Biochemist: An aspartate on a strand of our target, a bacterial polymerase nucleotidyl transferase domain-containing protein, faces a row of basic side chains on a 93-residue minibinder.

The target sequence is MLSLNIDRKSLEKICKDNQVEFLGVFGSVARGEDKPESDVDLLVRFAPDSRGGLFQLVIMESDLELLLGRKVDLLTEGFLSKYFRDEVVAEAKPIYVKTE

The starting binder is QEPPPPPEEEEEHPPPPPPPEEVEAIIEEELKEAVEAFIKLLKKTYYPGYLANKQQMAMIIRLFQRKYRRQRRRLIRYLRRKRRRARRRRRRQ

Predicted structure:
């Protein structure tokens, strides 16, 4: 059960502006094991044709921290360890999925 | 009769972690892959004149270090859990 309070309009704007296809919560928050001060672990997948640079990740992480009022650890699939990447992808709870 | 190791009740130690050499080799491989992923992201960011700001580079380096440190902790936890499950499966419970 997610304990996050999310402004959906702001979340959609951040994701659309960054060409996000998927944003999901994983880690302690996704498992319901988080403390109020726990970082929020987020998995992001950008559109294939997105610019997707490192500054985009840094800025989006900061925007999400402001939105959620909590520290955020924003990761792409490529940064995840191959040893637990599939586990993270499977446990991630979507909070944004691109619609068309 | 061999006495058990000194009791660790004051600390309550869980079972010992995986052998250091095995864990270290996995961590070294993971570090190499993390650096490659970081370089790939940096190449998407970099263009002439982009790295003029030393403060931005310091911020990027700290970001990488923070994410790598957290990923290393996740990896160690995952390896411990995988070893427990493998032992349980072979004993049938």
């Amino acid at each position: 059960m997610l304990s996050l309070n999310i402004d959906r309009k702001s979340l959609e704007k951040i994701c659309k502006d960054n060409q996000v296809e998927f944003l999901g919560v994983f880690g302690s928050v996704a498992r319901g094991e988080d403390k109020p001060e726990s970082d929020v672990d987020l998995l992001v997948r950008f559109a294939p044709d997105s610019r997707g640079g490192l500054f985009q990740l840094v800025i989006m992480e900061s925007d999400l921290e402001l939105l959620l009022g909590r520290k955020v650890d924003l990761l792409t699939e490529g940064f995840l360890s191959k040893y637990f990447r599939d586990e993270v992808v499977a446990e991630a709870k979507p909070i944004y999925v691109k619609t068309e | 009769q061999e006495p058990p190791p000194p009791p660790e009740e004051e600390e309550e130690h869980p079972p010992p972690p995986p052998p250091p050499e095995e864990v270290e080799a996995i961590i070294e491989e993971e570090l190499k892959e993390a650096v490659e992923a970081f370089i790939k992201l940096l190449k998407k960011t970099y263009y002439p004149g982009y790295l003029a700001n030393k403060q931005q580079m310091a911020m990027i380096i700290r970001l990488f270090q923070r994410k790598y440190r957290r990923q290393r902790r996740r990896l160690i936890r995952y390896l411990r859990r995988k070893r427990r499950r493998a032992r349980r499966r072979r004993r049938r419970q």

What kind of evidence do we have?

Structural biologist: Every structure and binding effect here is predicted by computation, and none is measured at the bench. The aspartate is target D73. Each variant is built on and compared with the reference, the best design so far.

Biochemist: Binder A34, in helix 1, has no steady target contact. What does A34->F do?

Structural biologist: It is predicted to stabilize the complex, and becomes the reference. The new ring rests against target F79, probably burying nonpolar surface that alanine cannot reach.

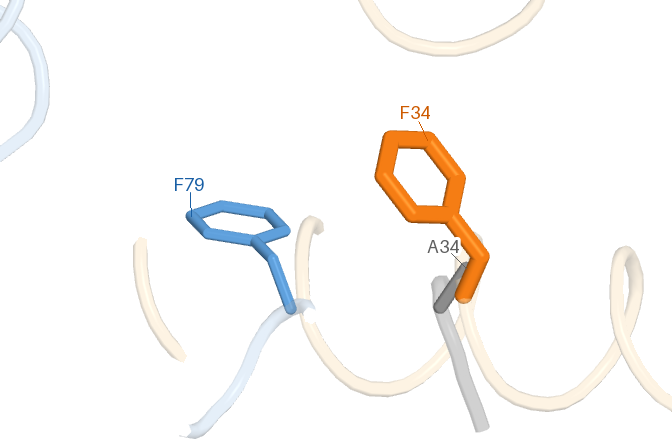
Binder A34->F beside target F79, with the old side chain gray, the new one orange and target residues blue. Each close-up shows one of several predicted models, with close polar atoms joined by dashes; the text counts only contacts that most of the models share.

Biochemist: And E30->Q with T45->D? Binder E30 contacts target S81, K82 and Y83, while T45 touches target F55 and hydrogen-bonds to the L54 backbone.

Structural biologist: The pair is expected to enhance affinity and is carried forward. Q30 gives up a salt bridge to target K82 but keeps a hydrogen bond to S81. D45 bonds to the backbones of both target L54 and F55, plausibly capping the start of their helix. Either mutation could be responsible.

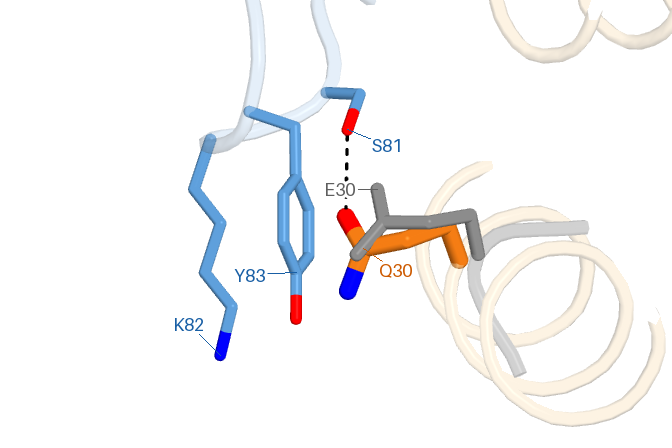
Binder E30->Q with target S81, K82 and Y83.

Biochemist: What about E33->L, A37->S and Q71->R? The old residues respectively graze target K82, lie against target F79 and hydrogen-bond to its backbone.

Structural biologist: This variant is less likely to bind, by the model, so the reference stands. L33 has no steady contact, S37 bonds to the target G78 backbone, and R71 trades its backbone bond for a salt bridge to target D73. It may disturb binder R74, which loses target F84, though no mutation is isolated.

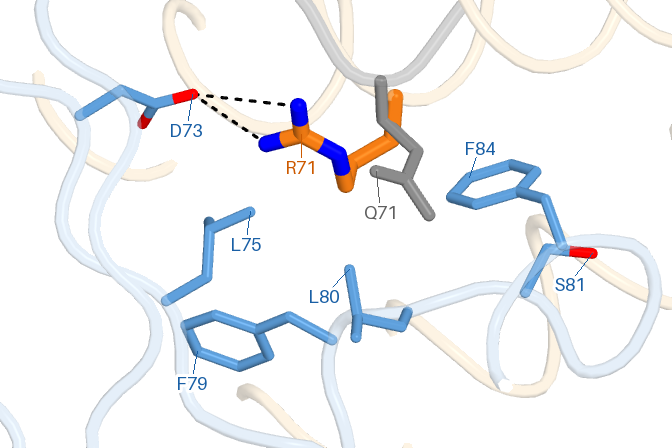
Binder Q71->R with target D73, L75, F79 and F84.

Biochemist: Binder A37 touches target F79, and binder L63 touches target L54 and V58. How do A37->F and L63->M fare?

Structural biologist: They are predicted to stabilize the complex, and both stay. F37 covers target G78 as well as F79, while M63 keeps the leucine's partners. Broader coverage by the ring may help, but the credit cannot be divided.

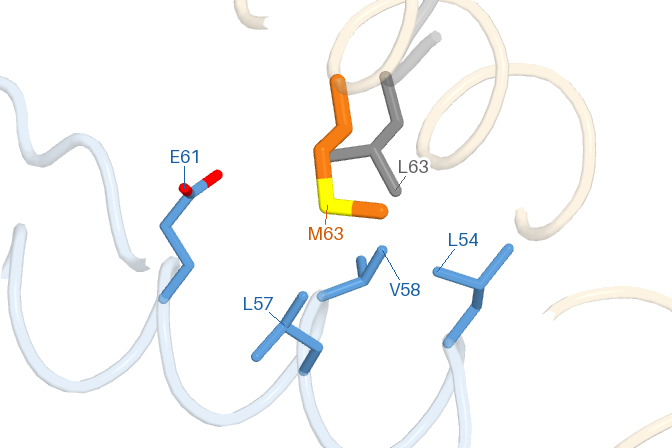
Binder L63->M with target L54, L57, V58 and E61.

Biochemist: In helix 2, binder K67 pairs with target E61 and D73, bonds to the L74 backbone and touches L75. Binder Q71 meets target F79 and F84. What of K67->E with Q71->W?

Structural biologist: Reduced affinity is expected, and neither is kept. E67 only brushes target F79, and W71 only brushes target F79 and S81. Charge reversal beside the target's acids is a likely cost, alongside the lost backbone bonds.

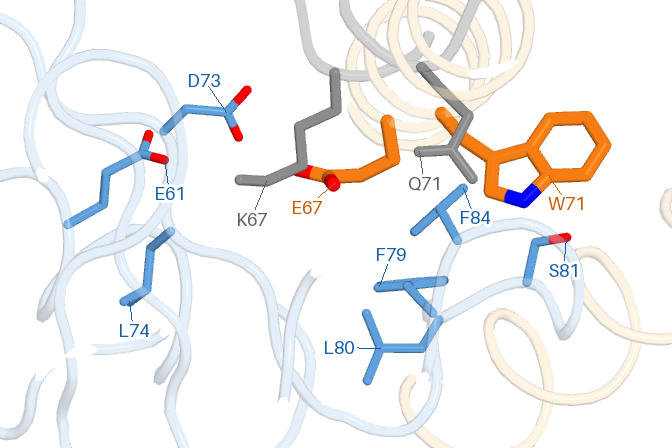
Binder K67->E and Q71->W with target E61, D73, L74, F79 and S81.

Biochemist: Take L42->M, K67->F and R70->N. Besides that lysine's network, binder L42 touches target L54, and R70 forms salt bridges with target D39, D41 and D73.

Structural biologist: These are predicted to destabilize the complex greatly, and are dropped. M42 scarcely reaches target L54, F67 leans on target F79, and N70 has just a hydrogen bond to target D73. Removing both positive charges probably leaves the acidic patch poorly compensated.

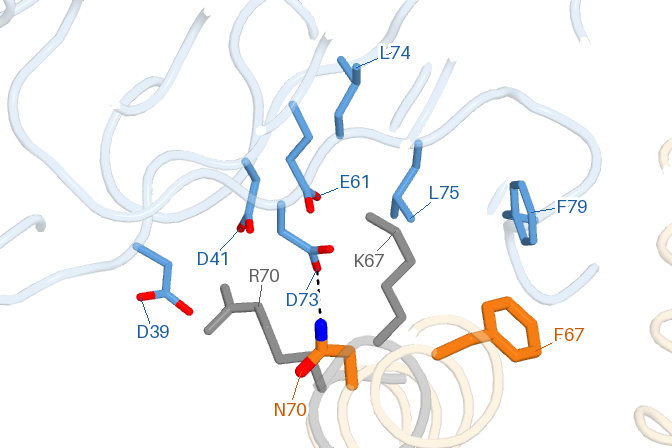
Binder K67->F and R70->N with target D39, D41, E61, D73 and F79.

Biochemist: What if R70->K, facing those same aspartates, comes with Y78->F, which lies against target Y83 and F84?

Structural biologist: Expected affinity is essentially unchanged, so the reference stays. K70 keeps the salt bridges and F78 the aromatic contacts, suggesting that charge and a ring suffice at these positions.

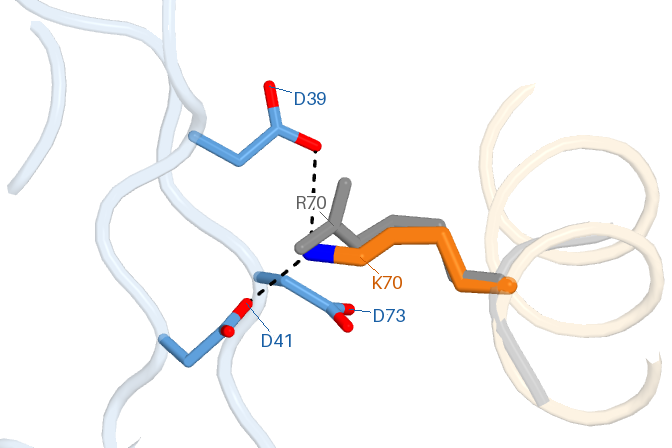
Binder R70->K with target D39, D41 and D73.

Biochemist: How about I26->Y, K44->Q and R66->K? Binder I26 touches target Y83, K44 grazes target R51, and R66 engages target D39 and the V72 backbone.

Structural biologist: By the model, binding becomes less likely, and the variant is set aside. Y26 adds a hydrogen bond to target Y83, but Q44 has no steady contact and K66 merely skims target E61. Losing the arginine's salt bridge and backbone bond may outweigh the gain.

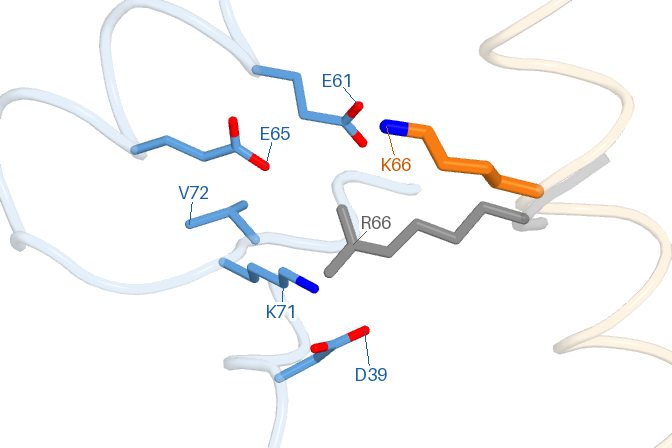
Binder R66->K with target D39, E61 and V72.

Biochemist: Binder I60 sits against target F55, while Q71 bonds to the target F79 backbone and touches F84. What follows from I60->T and Q71->I?

Structural biologist: Predicted stability is about the same, and neither is adopted. T60 only grazes target L54 and F55, and I71 keeps target F84 without the hydrogen bond. New contacts elsewhere, such as binder M63 with target L57, may compensate.

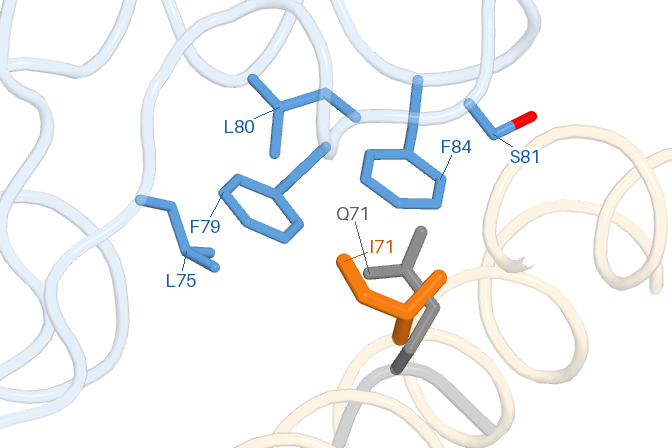
Binder Q71->I with target F79, L80, S81 and F84.

Biochemist: And L41->E, A52->L and Y78->F? Binder L41 touches target L54 and F79, loop residue A52 has no steady contact, and Y78 meets target Y83 and F84.

Structural biologist: Together they are expected to enhance affinity, giving a new reference. E41 retains only target L54, L52 brushes target F55, and F78 keeps its partners. Y78->F also appears in a neutral variant, hinting at the other mutations, but the contacts do not explain the gain.

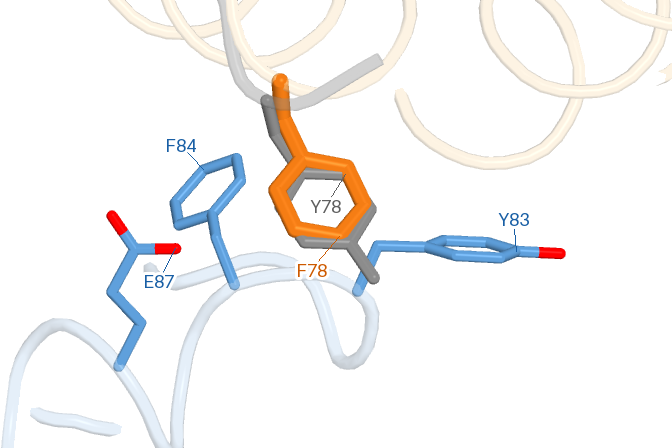
Binder Y78->F with target Y83, F84 and E87.

Biochemist: Now binder E41 touches target L54, and K67 still engages target E61, D73, L74 and L75. What do E41->V and K67->W do?

Structural biologist: The variant is far less likely to bind, by the model, and is discarded. V41 contacts target G53, L54 and F79, and W67 spreads over target L54, L57, L75 and F79. Extra nonpolar contact apparently cannot replace the lysine's salt bridges and backbone bond, although V41 may share the blame.

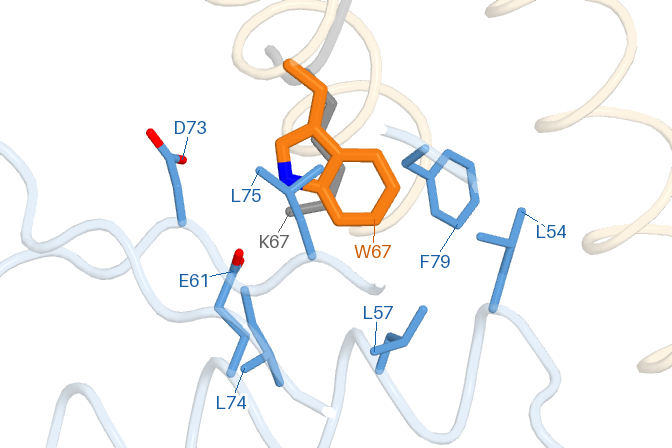
Binder K67->W with target L54, L57, E61, D73, L75 and F79.

Biochemist: Consider I60->L with R70->K, where the old residues meet target L54 and F55 and the target aspartates, respectively.

Structural biologist: No real shift in affinity is expected, and the reference holds. Both new side chains keep the same partners, presumably because each preserves the original chemistry.

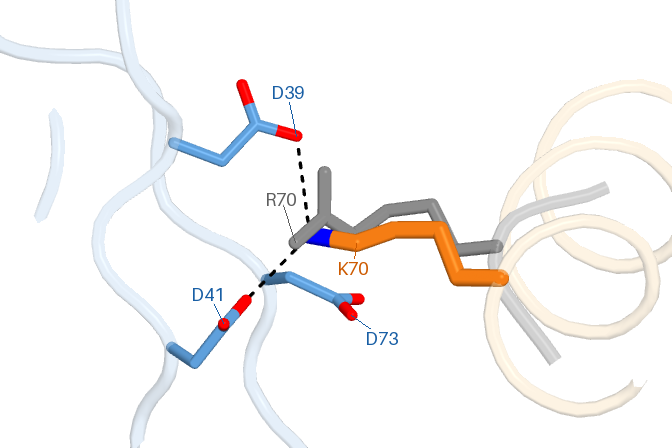
Binder R70->K beside target D39, D41 and D73.

Biochemist: What about E41->R and L75->F? Binder E41 lies on target L54, and binder L75 on target F84.

Structural biologist: A large destabilization is predicted, so neither stays. R41 reaches target F46, L54, L57 and F79, and bonds to target Q56 and the G52 and G53 backbones. Binder F75 adds target Y83. These richer contacts do not explain the loss, though burying the arginine's charge could be costly.

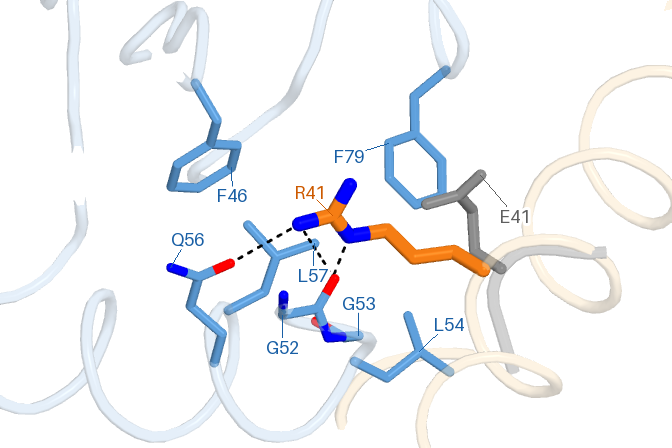
Binder E41->R with target F46, G52, G53, L54, Q56, L57 and F79.

Biochemist: Suppose R70->K comes with Q71->H and L79->F. Binder R70 pairs with the target aspartates, Q71 bonds to the target F79 backbone, and binder L79 has no steady contact.

Structural biologist: This variant is more likely to bind, by the model, and becomes the reference. K70 keeps the salt bridges, H71 keeps the backbone bond while adding target L80 and S81, and binder F79 reaches target Y83. Since the earlier R70->K variants are neutral, the added packing seems the likelier source.

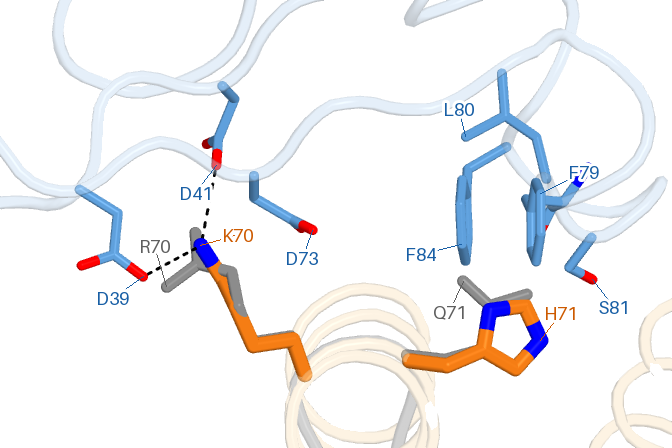
Binder R70->K and Q71->H with target D39, D41, D73, F79, L80 and S81.

Biochemist: How do F37->N, E41->Y and R74->Y fare? Binder F37 covers target G78 and F79, and E41 touches target L54. R74 lies against target F26 and F84 and pairs with target D41 and D73.

Structural biologist: They are expected to reduce affinity sharply, and are dropped. N37 exchanges packing for a bond to the target G78 backbone, Y41 touches target G53, L54 and F79, and Y74 retains only target F84. The lost salt bridges and the missing ring at binder position 37 are both plausible causes.

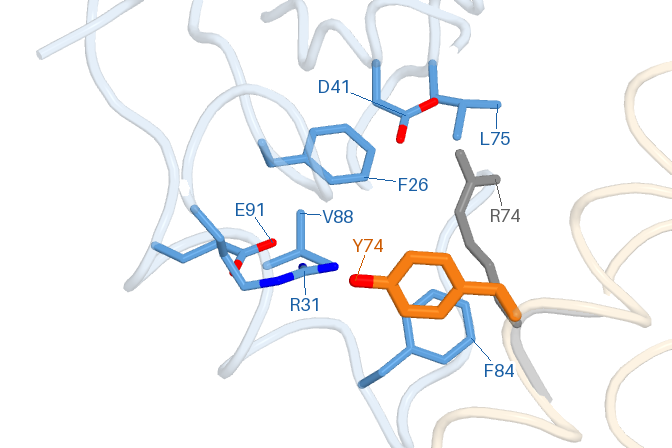
Binder R74->Y with target F26, D41 and F84.

Biochemist: And F37->S, removing that same ring, with D45->I? Binder D45 touches target G53 and bonds to the L54 and F55 backbones.

Structural biologist: The pair is predicted to destabilize the complex, leaving the reference in place. S37 bonds to the target G78 backbone and still touches target F79, while I45 simply rests on target L54. Isoleucine's side chain cannot accept hydrogen bonds, which probably matters, as may the smaller residue at 37.

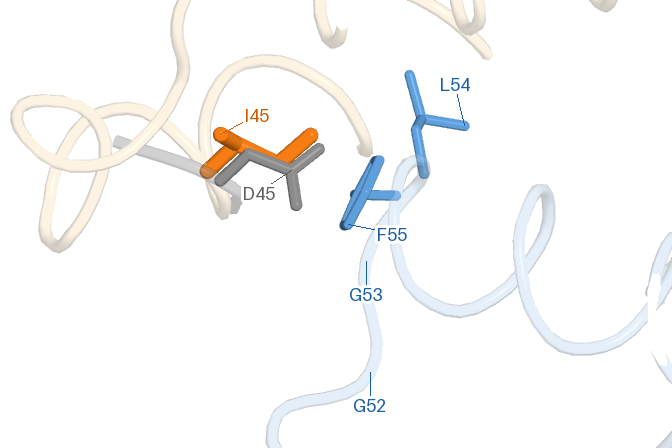
Binder D45->I with target G52, G53, L54 and F55.

Biochemist: What of E9->A, E12->L and E33->V? None of these binder glutamates contacts the target steadily.

Structural biologist: By the model, the variant is about as likely to bind as the reference, which stays. The new residues make no steady contact either, probably explaining the indifference.

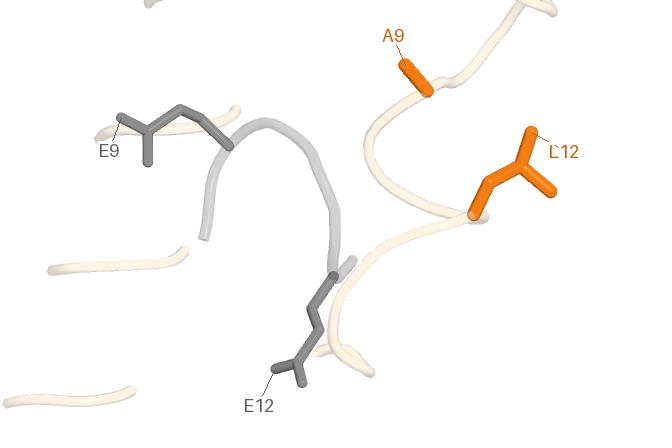
Binder E9->A and E12->L, with the old binder laid onto the new pose and no target residue close enough to draw.

Biochemist: Which design comes out best overall?

Structural biologist: The one carrying E30->Q, A34->F, A37->F, L41->E, T45->D, A52->L, L63->M, R70->K, Q71->H, Y78->F and L79->F. By the model, it is far more likely to bind than the starting binder, and its interface is predicted with confidence.

Its sequence is QEPPPPPEEEEEHPPPPPPPEEVEAIIEEQLKEFVEFFIKELKKDYYPGYLLNKQQMAMIIRMFQRKYRKHRRRLIRFFRRKRRRARRRRRRQ

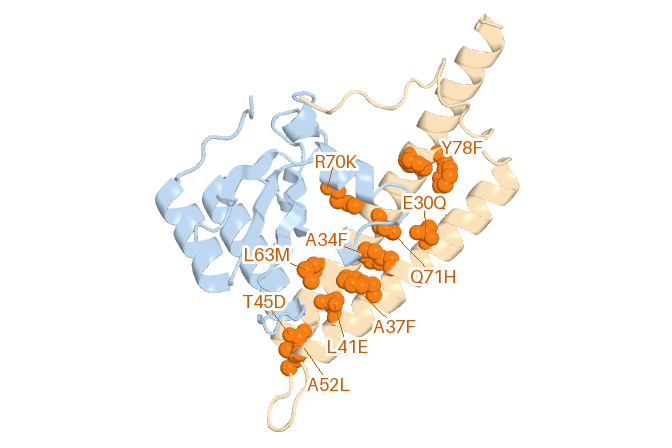
The whole final complex, with the target pale blue, the binder pale orange and side chains that differ from the start as orange spheres.

Biochemist: So what does this target want from a binder?

Structural biologist: The predictions favor positive charge against target D39, D41, E61 and D73, supplied by binder R66, K67, R74 and either lysine or arginine at 70. They favor binder phenylalanines at 34 and 37 against target F79, and nonpolar residues at 38, 42, 60 and 63 against the target helix bearing L54, F55 and V58. Binder rings at 78 and 79 suit the target loop around Y83. The favored hydrogen bonds run from binder D45 and H71 to the target backbone, and from Q30 to target S81. Only A34->F appears alone, so the other preferences are inferred from combinations and modelled contacts.

The predictions disfavor variants that strip charge from binder positions 67, 70 or 74, put a small polar residue at 37 or isoleucine at 45, or replace E41 with valine, arginine or tyrosine. Above all, they favor adding packing while keeping the salt bridges around target D73 intact.